The starting design was a 113-residue nanobody, modelled against a Rieske domain-containing protein from an unclassified Candidatus Heimdallarchaeota archaeon. All structures and binding outcomes here were computer predictions, and none was measured.

Target sequence: MGFIPVIHMTELVKVGNISDFKENELTSFNVEGIELMGTIIDGQYHVTSRICSHKYFDLTKGHYADGFVTCTLHTSIFNIESGDALNPPATENIEIYQTVIENDFVYINIA

Starting nanobody, numbered sequentially along the chain: DVQLVESGGGLVQPGGSLRLSCAASESISDGYVLAWYRQGPGEQRELVAVITSILIISYADSVKGRFTISRDNAKNMVYLLMSNLRPEDTAVYYCNRGSRRPWGQGTQVTVSS

Predicted starting complex, target first:
Amino acid sequence: MGFIPVIHMTELVKVGNISDFKENELTSFNVEGIELMGTIIDGQYHVTSRICSHKYFDLTKGHYADGFVTCTLHTSIFNIESGDALNPPATENIEIYQTVIENDFVYINIA
Amino acid sequence: DVQLVESGGGLVQPGGSLRLSCAASESISDGYVLAWYRQGPGEQRELVAVITSILIISYADSVKGRFTISRDNAKNMVYLLMSNLRPEDTAVYYCNRGSRRPWGQGTQVTVSS
Repeated sequence: MGFIPVIHMTELVKVGNISDFKENELTSFNVEGIELMGTIIDGQYHVTSRICSHKYFDLTKGHYADGFVTCTLHTSIFNIESGDALNPPATENIEIYQTVIENDFVYINIA
Repeated sequence: DVQLVESGGGLVQPGGSLRLSCAASESISDGYVLAWYRQGPGEQRELVAVITSILIISYADSVKGRFTISRDNAKNMVYLLMSNLRPEDTAVYYCNRGSRRPWGQGTQVTVSS
């Protein structure tokens, strides 16, 4: 194990194969009851919640390009890399997850 | 890969106006999210304004009501109209395709009396 020992706060959960992720396109995942989405930005794997923080809406059904997703229900924009909600009516960020790549699989830390 | 070249920066007095331009090397019609960022001396680069291909726009709180982003897909141009400029708006301004790398050279805006 090549990680800094974070004794009880780290739990890695497999999301999917690296081949499930696409440049400039969102892919849906459901992992241990968590509704997630993932993409590749500049060769890096990103995983976030796929549920709009304002109202229930699957962001993979919104408009996505170039690192930004728009919830087309109420037109809030989120930055996929930071999770930031950029404009009302959403005011809370979406959850982002640290990713780890191992043996062609993408894992996230859910602790 | 699209190349984006910023222009229109310069020295301007507080309260003044300036229009930045960004020329794209290829069509920006559908599909591109376009954004202006800025980086002041010793600061991190920050998002200033974003315009999606479906014309949804967001601005940083620090520039709302003073700056206007627009796109002219027919001319492959993105603009940032800056009004009521303040010294804290002094920065290198970058036009970019969303958050994607690499970044261009930017255009310097200096607001000083």

The nanobody sat across several target strands and loops, using all three of its binding loops, the CDRs. In CDR1, Val33 rested on target Ala65 and Phe68. In CDR2, Ser53 and Ile54 met target His63, Ile56 lay against Thr70, Thr75 and Ile77, and Ser58 touched Leu86 and Asn87. Framework residue Leu47 covered target Phe68 and Leu86. CDR3 faced acidic side chains: Arg97 paired with target Asp66, Arg101 paired with Asp42, and Ser99 hydrogen-bonded to Glu81. This design was the first lead.

## Trial 1: Four positions across the loops

The combination of p.Gly31Gln, p.Tyr32Arg, p.Ser53Arg and p.Arg97Ser ranked worse than the current lead. The nanobody took a different pose, with Arg32 forming a salt bridge to target Glu81 and Arg53 leaving His63 for Asp42 and Asp66. Gln31 and Ser97 made no lasting contact. The new charge pairs did not make a better interface overall, and no single replacement could be blamed.

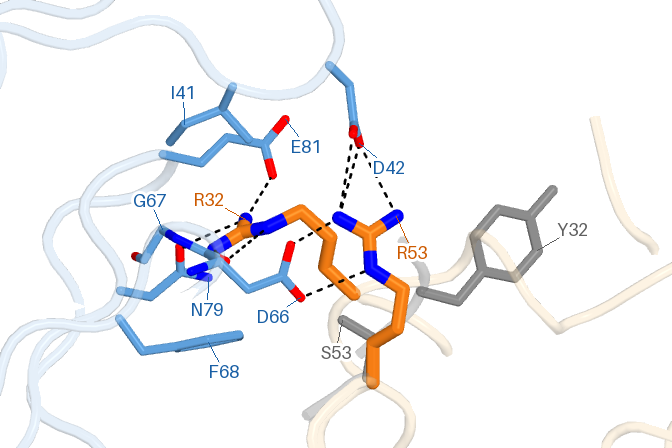
Replacements p.Tyr32Arg and p.Ser53Arg near target Asp42, Asp66 and Glu81, with the old binder laid onto the new pose (old side chains gray, new ones orange, target residues blue). The close-ups each come from a single predicted structure, whose polar contacts are dashed; the text goes by what most predictions agree on, which may be fewer bonds.

## Trial 2: Tyrosine at 100

With p.Arg100Tyr, computed binding went down. Tyrosine kept the arginine's contact with target Asp66 and also reached Ile41, but neighbouring Arg101 lost its salt bridge to Asp42. Extra packing was probably a poor trade for positive charge beside this acidic patch.

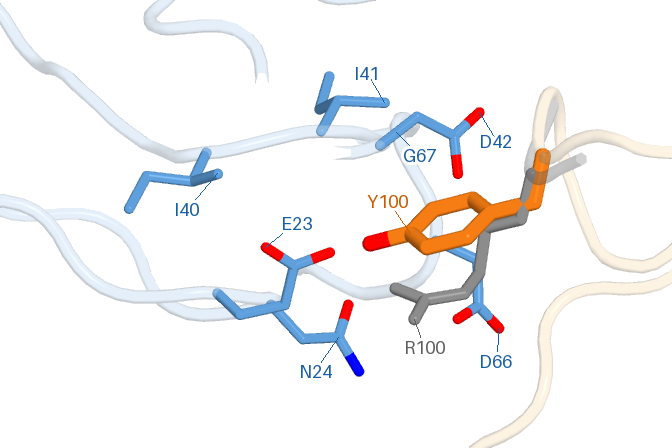
Replacement p.Arg100Tyr with target Glu23, Ile41, Asp42 and Asp66.

## Trial 3: Glycine at 97

The p.Arg97Gly variant was far less likely to bind, by the model. Arg97 had both leaned on target Asp66 and paired with its charge. Glycine has no side chain for either job, and no reliable pose emerged.

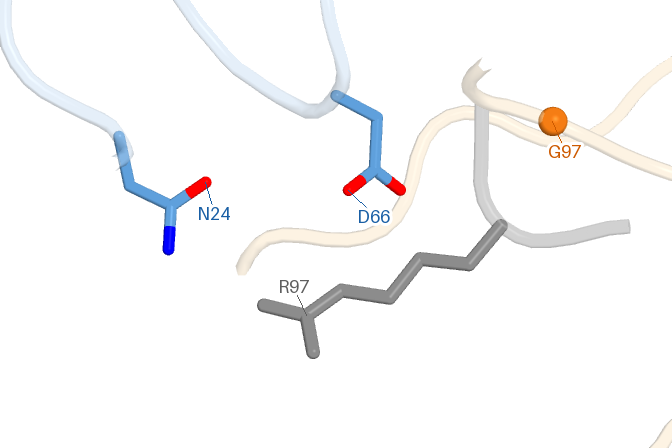
Replacement p.Arg97Gly with target Asn24 and Asp66.

## Trial 4: Serine at 97

Tried on its own, p.Arg97Ser ranked much worse, and the nanobody could not be placed with confidence. Serine can form hydrogen bonds, but it is short and uncharged, so it presumably could not stand in for arginine opposite target Asp66.

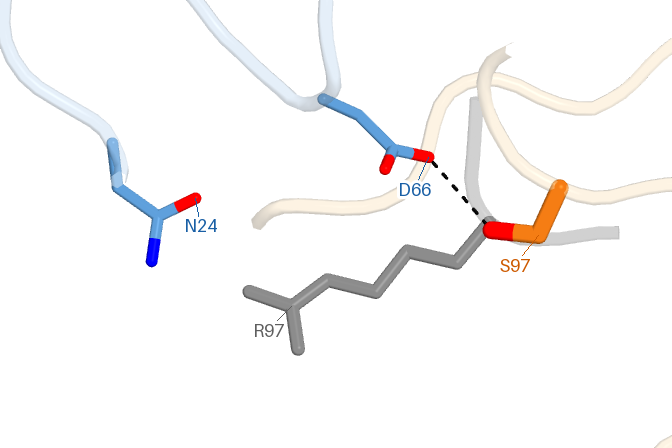
Replacement p.Arg97Ser with target Asn24 and Asp66.

## Trial 5: Tyrosine at 57

After p.Ile57Tyr, the nanobody was predicted to bind more weakly. Both the isoleucine and the tyrosine only grazed target Ile77. The larger ring gained nothing, though the contacts did not explain the decline.

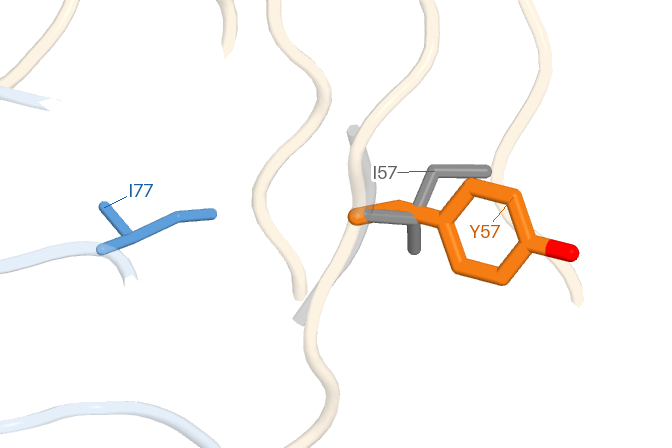
Replacement p.Ile57Tyr beside target Ile77.

## Trial 6: Glutamine at 97

Computed binding fell sharply with p.Arg97Gln. Glutamine still lay against target Asp66, but offered a neutral hydrogen bond in place of the salt bridge. Meanwhile, the pairing with target Asp42 passed from Arg101 to Arg100. Reaching Asp66 was apparently not enough without the positive charge.

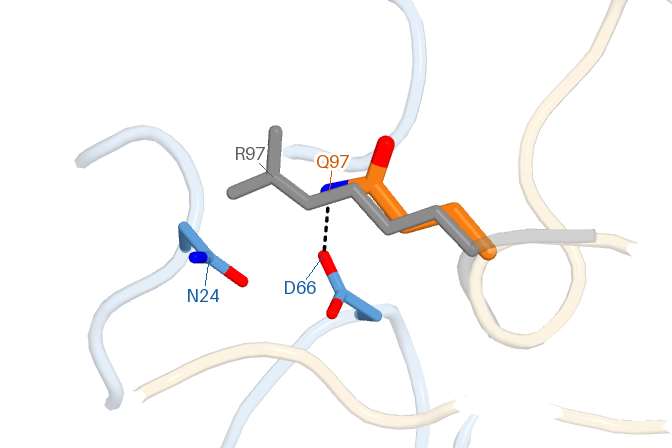
Replacement p.Arg97Gln with target Asn24 and Asp66.

## Trial 7: Alanine at 50

The CDR2 replacement p.Val50Ala ranked far below the current lead. Val50 had only brushed target Ile77 and Leu86, yet trimming it left no dependable pose. Such light contacts hardly accounted for the loss. The valine may have filled space at this hydrophobic patch or supported the nanobody's own fold.

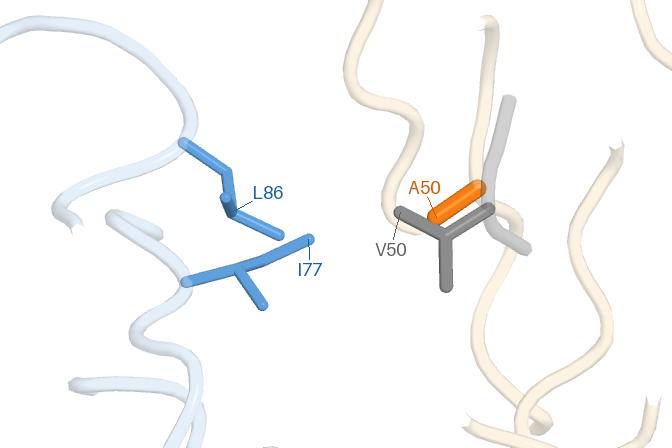
Replacement p.Val50Ala with target Ile77 and Leu86.

## Trial 8: Threonine at 54

The model rated p.Ile54Thr less likely to bind. Ile54 had rested against target His63, whereas threonine held no consistent contact. The smaller, more polar side chain probably covered the histidine less well.

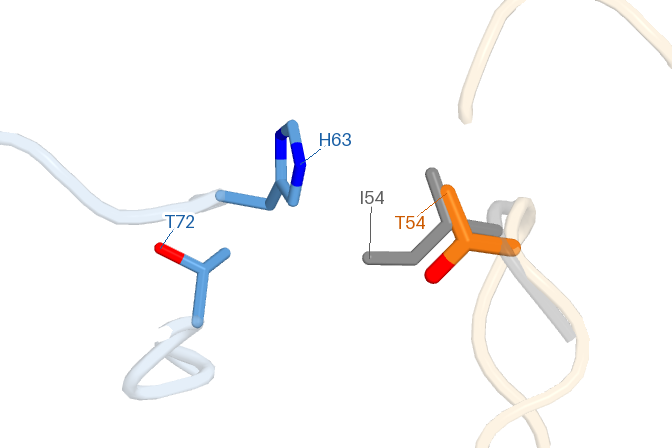
Replacement p.Ile54Thr with target His63 and Thr72.

## Trial 9: Lysine at 32

In CDR1, p.Tyr32Lys lowered computed binding. Like the tyrosine, lysine only skimmed target Asp66, and it formed no salt bridge. Placing a positive charge near an acid did not guarantee a pairing, and the contacts left the drop unexplained.

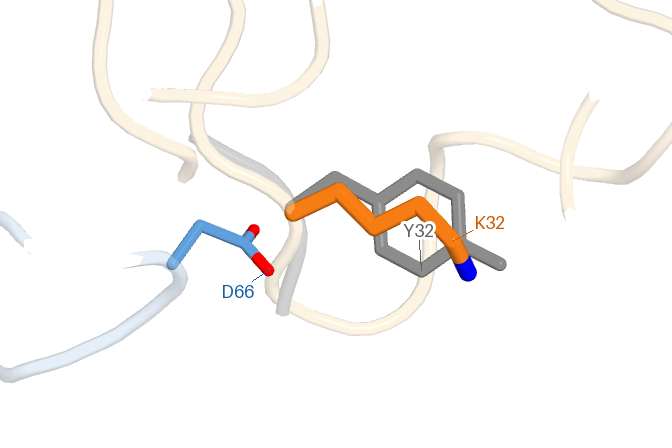
Replacement p.Tyr32Lys beside target Asp66.

## Trial 10: Phenylalanine at 101

The p.Arg101Phe variant ranked worse. Arginine had held target Asp42 through a salt bridge and a backbone hydrogen bond, and phenylalanine kept neither. Binder Ser99 also lost its backbone bond to target Asp66, although Thr52 gained packing against Ile77. The aromatic residue seemed to loosen CDR3 along the acidic patch.

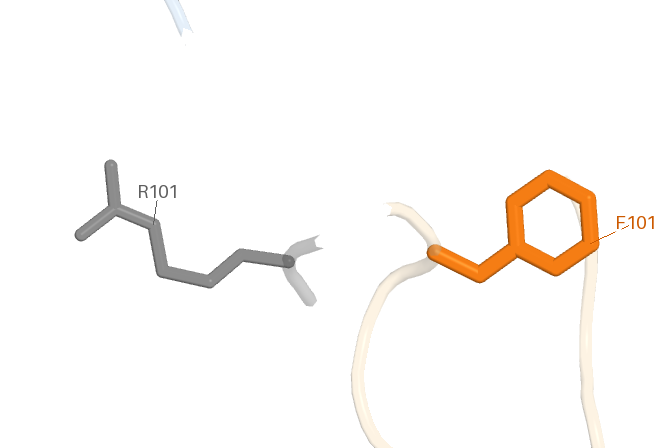
Replacement p.Arg101Phe, with the old binder laid onto the new pose and no target residue near enough to draw.

## Trial 11: Phenylalanine at 97

With p.Arg97Phe, the nanobody was predicted to bind much more weakly, and its pose became uncertain. Phenylalanine is bulky but cannot form arginine's salt bridge with target Asp66. Size alone did not appear to be what this position needed.

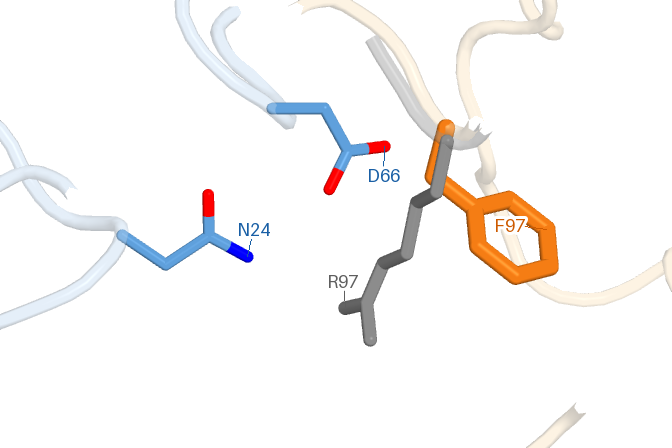
Replacement p.Arg97Phe with target Asn24 and Asp66.

## Trial 12: Alanine at 58

The p.Ser58Ala variant ranked better and became the current lead. Alanine gave up serine's hydrogen bond to the backbone of target Leu86 but stayed snug against Leu86 and Asn87. Burying a hydroxyl means stripping away its water, a cost that one hydrogen bond does not always repay. A methyl group may simply have suited the leucine better.

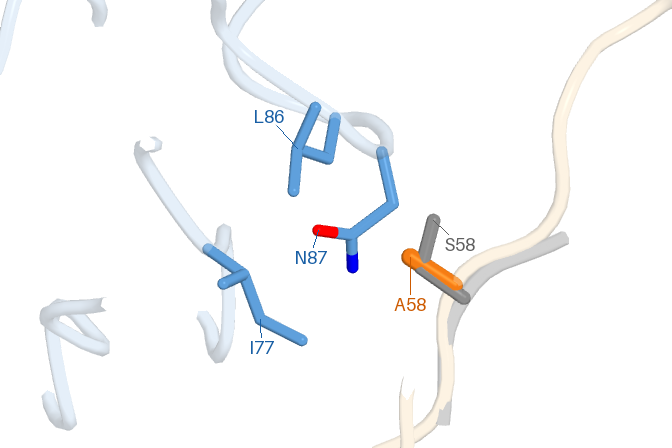
Replacement p.Ser58Ala with target Ile77, Leu86 and Asn87.

## Trial 13: Phenylalanine at 56

Computed binding went down with p.Ile56Phe. The ring retained isoleucine's contacts with target Thr70, Thr75 and Ile77 and added Thr72. Touching more of the target did not help, perhaps because a flat ring fitted these branched side chains less closely.

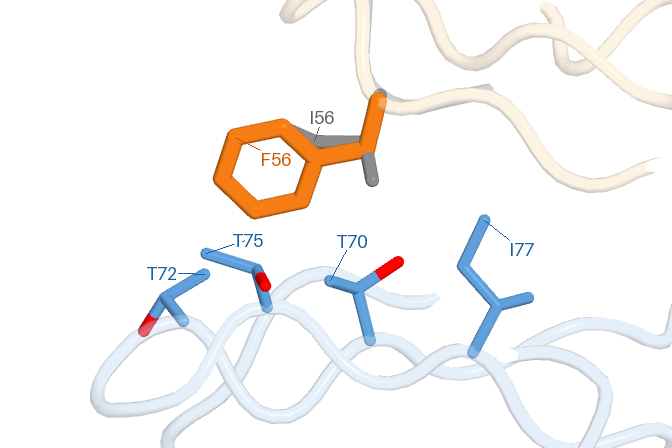
Replacement p.Ile56Phe among target Thr70, Thr72, Thr75 and Ile77.

## Trial 14: Glycine at 97 alongside Ala58

Repeated on the current lead, p.Arg97Gly ranked far worse. Once again, removing the arginine that paired with target Asp66 left no trustworthy pose. The gain from Ala58 did not compensate.

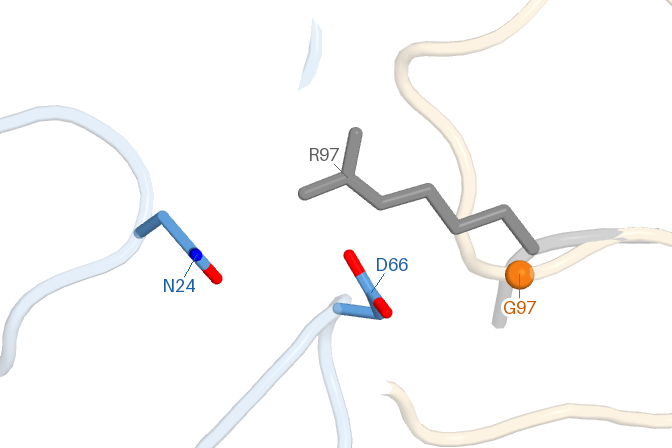
Replacement p.Arg97Gly near target Asn24 and Asp66.

## Trial 15: Threonine at 33

The nanobody was predicted to bind more tightly with p.Val33Thr, which was carried forward. Threonine, nearly the same shape as valine, preserved the packing on target Ala65 and Phe68 and the backbone hydrogen bond to Asp66. It also added a hydrogen bond to the backbone of Ala65. That new bond, gained with the fit intact, was the likely benefit.

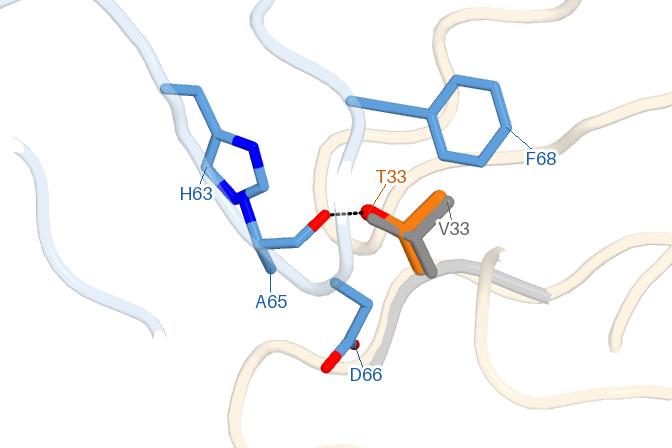
Replacement p.Val33Thr with target His63, Ala65, Asp66 and Phe68.

## Trial 16: Positions 52, 57, 58 and 97

Together, p.Thr52Ser, p.Ile57Ser, p.Ala58Ile and p.Arg97Gln made binding much less likely, by the model, and gave no convincing pose. Thr52 and Ile57 had touched the target lightly, while Ala58 had sat against its Leu86 and Asn87. Glutamine at 97 had already caused a large drop alone, so losing the salt bridge to target Asp66 was a plausible cause. The other replacements could not be judged separately.

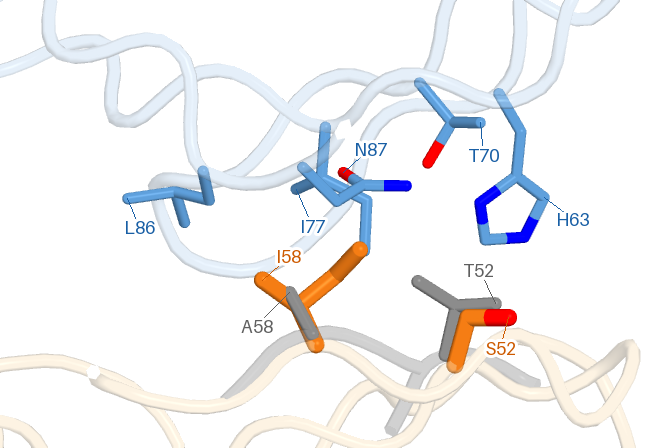
Replacements p.Ala58Ile and p.Thr52Ser near target His63, Thr70, Ile77, Leu86 and Asn87, with the variant laid onto the earlier design's pose.

## Trial 17: Positions 31, 57, 99 and 101

Computed binding went up with p.Gly31Asn, p.Ile57Thr, p.Ser99Thr and p.Arg101Lys, and all four entered the current lead. Where glycine had made only faint contact, Asn31 hydrogen-bonded to target His63 and the backbone of Tyr64. Thr99 kept serine's bonds to target Asp66 and Glu81 and added packing against Phe68 and Glu81. Thr57 remained peripheral.

Lys101 retained the backbone hydrogen bond to target Asp42 but lost the salt bridge and packing, and binder Arg100 stopped packing against Asp66. The gains at 31 and 99 may have outweighed these losses, but none of the four replacements was tested alone.

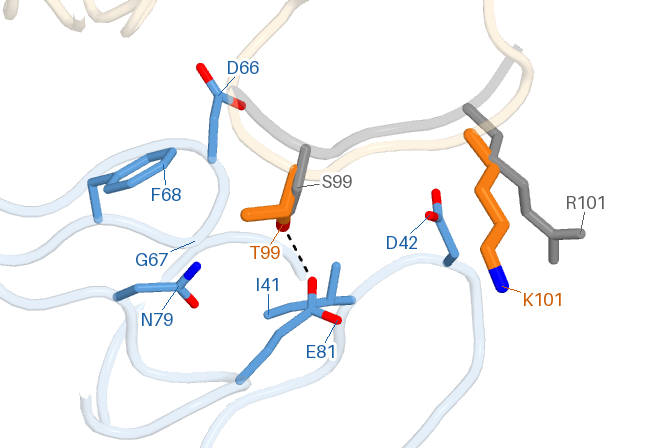
Replacements p.Ser99Thr and p.Arg101Lys with target Asp42, Asp66, Phe68 and Glu81.

## Trial 18: Glycine at 52

The p.Thr52Gly variant ranked much worse. Thr52 had lightly touched target His63, Thr70 and Ile77, and glycine made no stable contact. Further away, binder Asn31 lost both hydrogen bonds and Arg100 lost a salt bridge to target Glu23, despite renewed packing by Arg100 and Lys101. Glycine's flexibility may have unsettled CDR2 and, with it, the neighbouring loops.

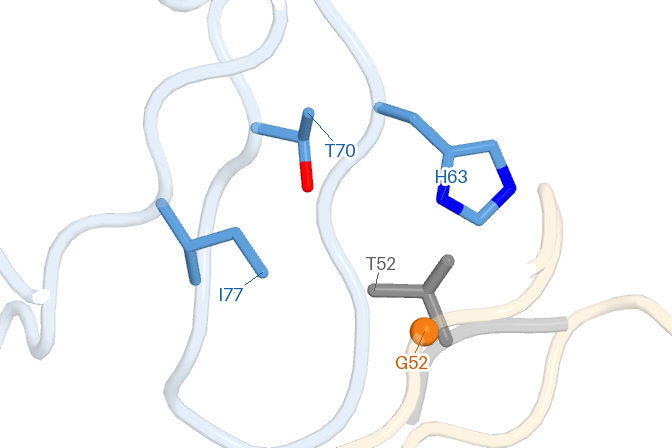
Replacement p.Thr52Gly with target His63, Thr70 and Ile77.

## The resulting design and what the target wanted

The best design came from trial 17 and carried p.Gly31Asn, p.Val33Thr, p.Ile57Thr, p.Ser58Ala, p.Ser99Thr and p.Arg101Lys. It ranked far better than the start, with a confidently predicted interface.

Final sequence: DVQLVESGGGLVQPGGSLRLSCAASESISDNYTLAWYRQGPGEQRELVAVITSILITAYADSVKGRFTISRDNAKNMVYLLMSNLRPEDTAVYYCNRGTRKPWGQGTQVTVSS

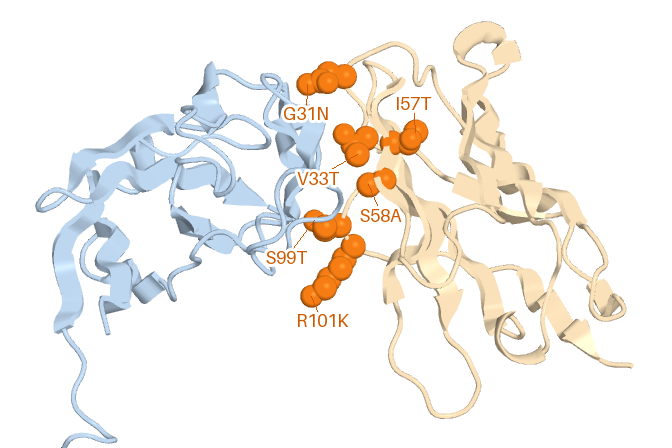
The whole final complex, with the target pale blue, the binder pale orange and side chains that differ from the start as orange spheres.

The predictions favored positive charge facing the target's acidic loops. The clearest requirement was binder Arg97 opposite target Asp66, since small, neutral polar and aromatic substitutes all fared much worse. Arg100 paired with target Glu23 and Asp66 in the final design, while position 101 accepted lysine, alongside other changes, with its backbone bond to Asp42 intact.

Elsewhere, they favored modest, close-fitting side chains. Binder Thr33 and Thr99 combined hydrogen bonds with packing on target Phe68, and Asn31 and Ser53 supplied polar partners for His63. Aliphatic residues completed the interface: Leu47 and Val50 on target Phe68, Ile54 on His63, Ile56 on Thr70, Thr75 and Ile77, and Ala58 on Leu86 and Asn87.

The predictions argued against introducing aromatic rings at binder positions 56, 57, 97, 100 or 101, placing lysine at 32, or shrinking Ile54. They also warned strongly against cutting Val50 to alanine or Thr52 to glycine, however light those residues' contacts looked.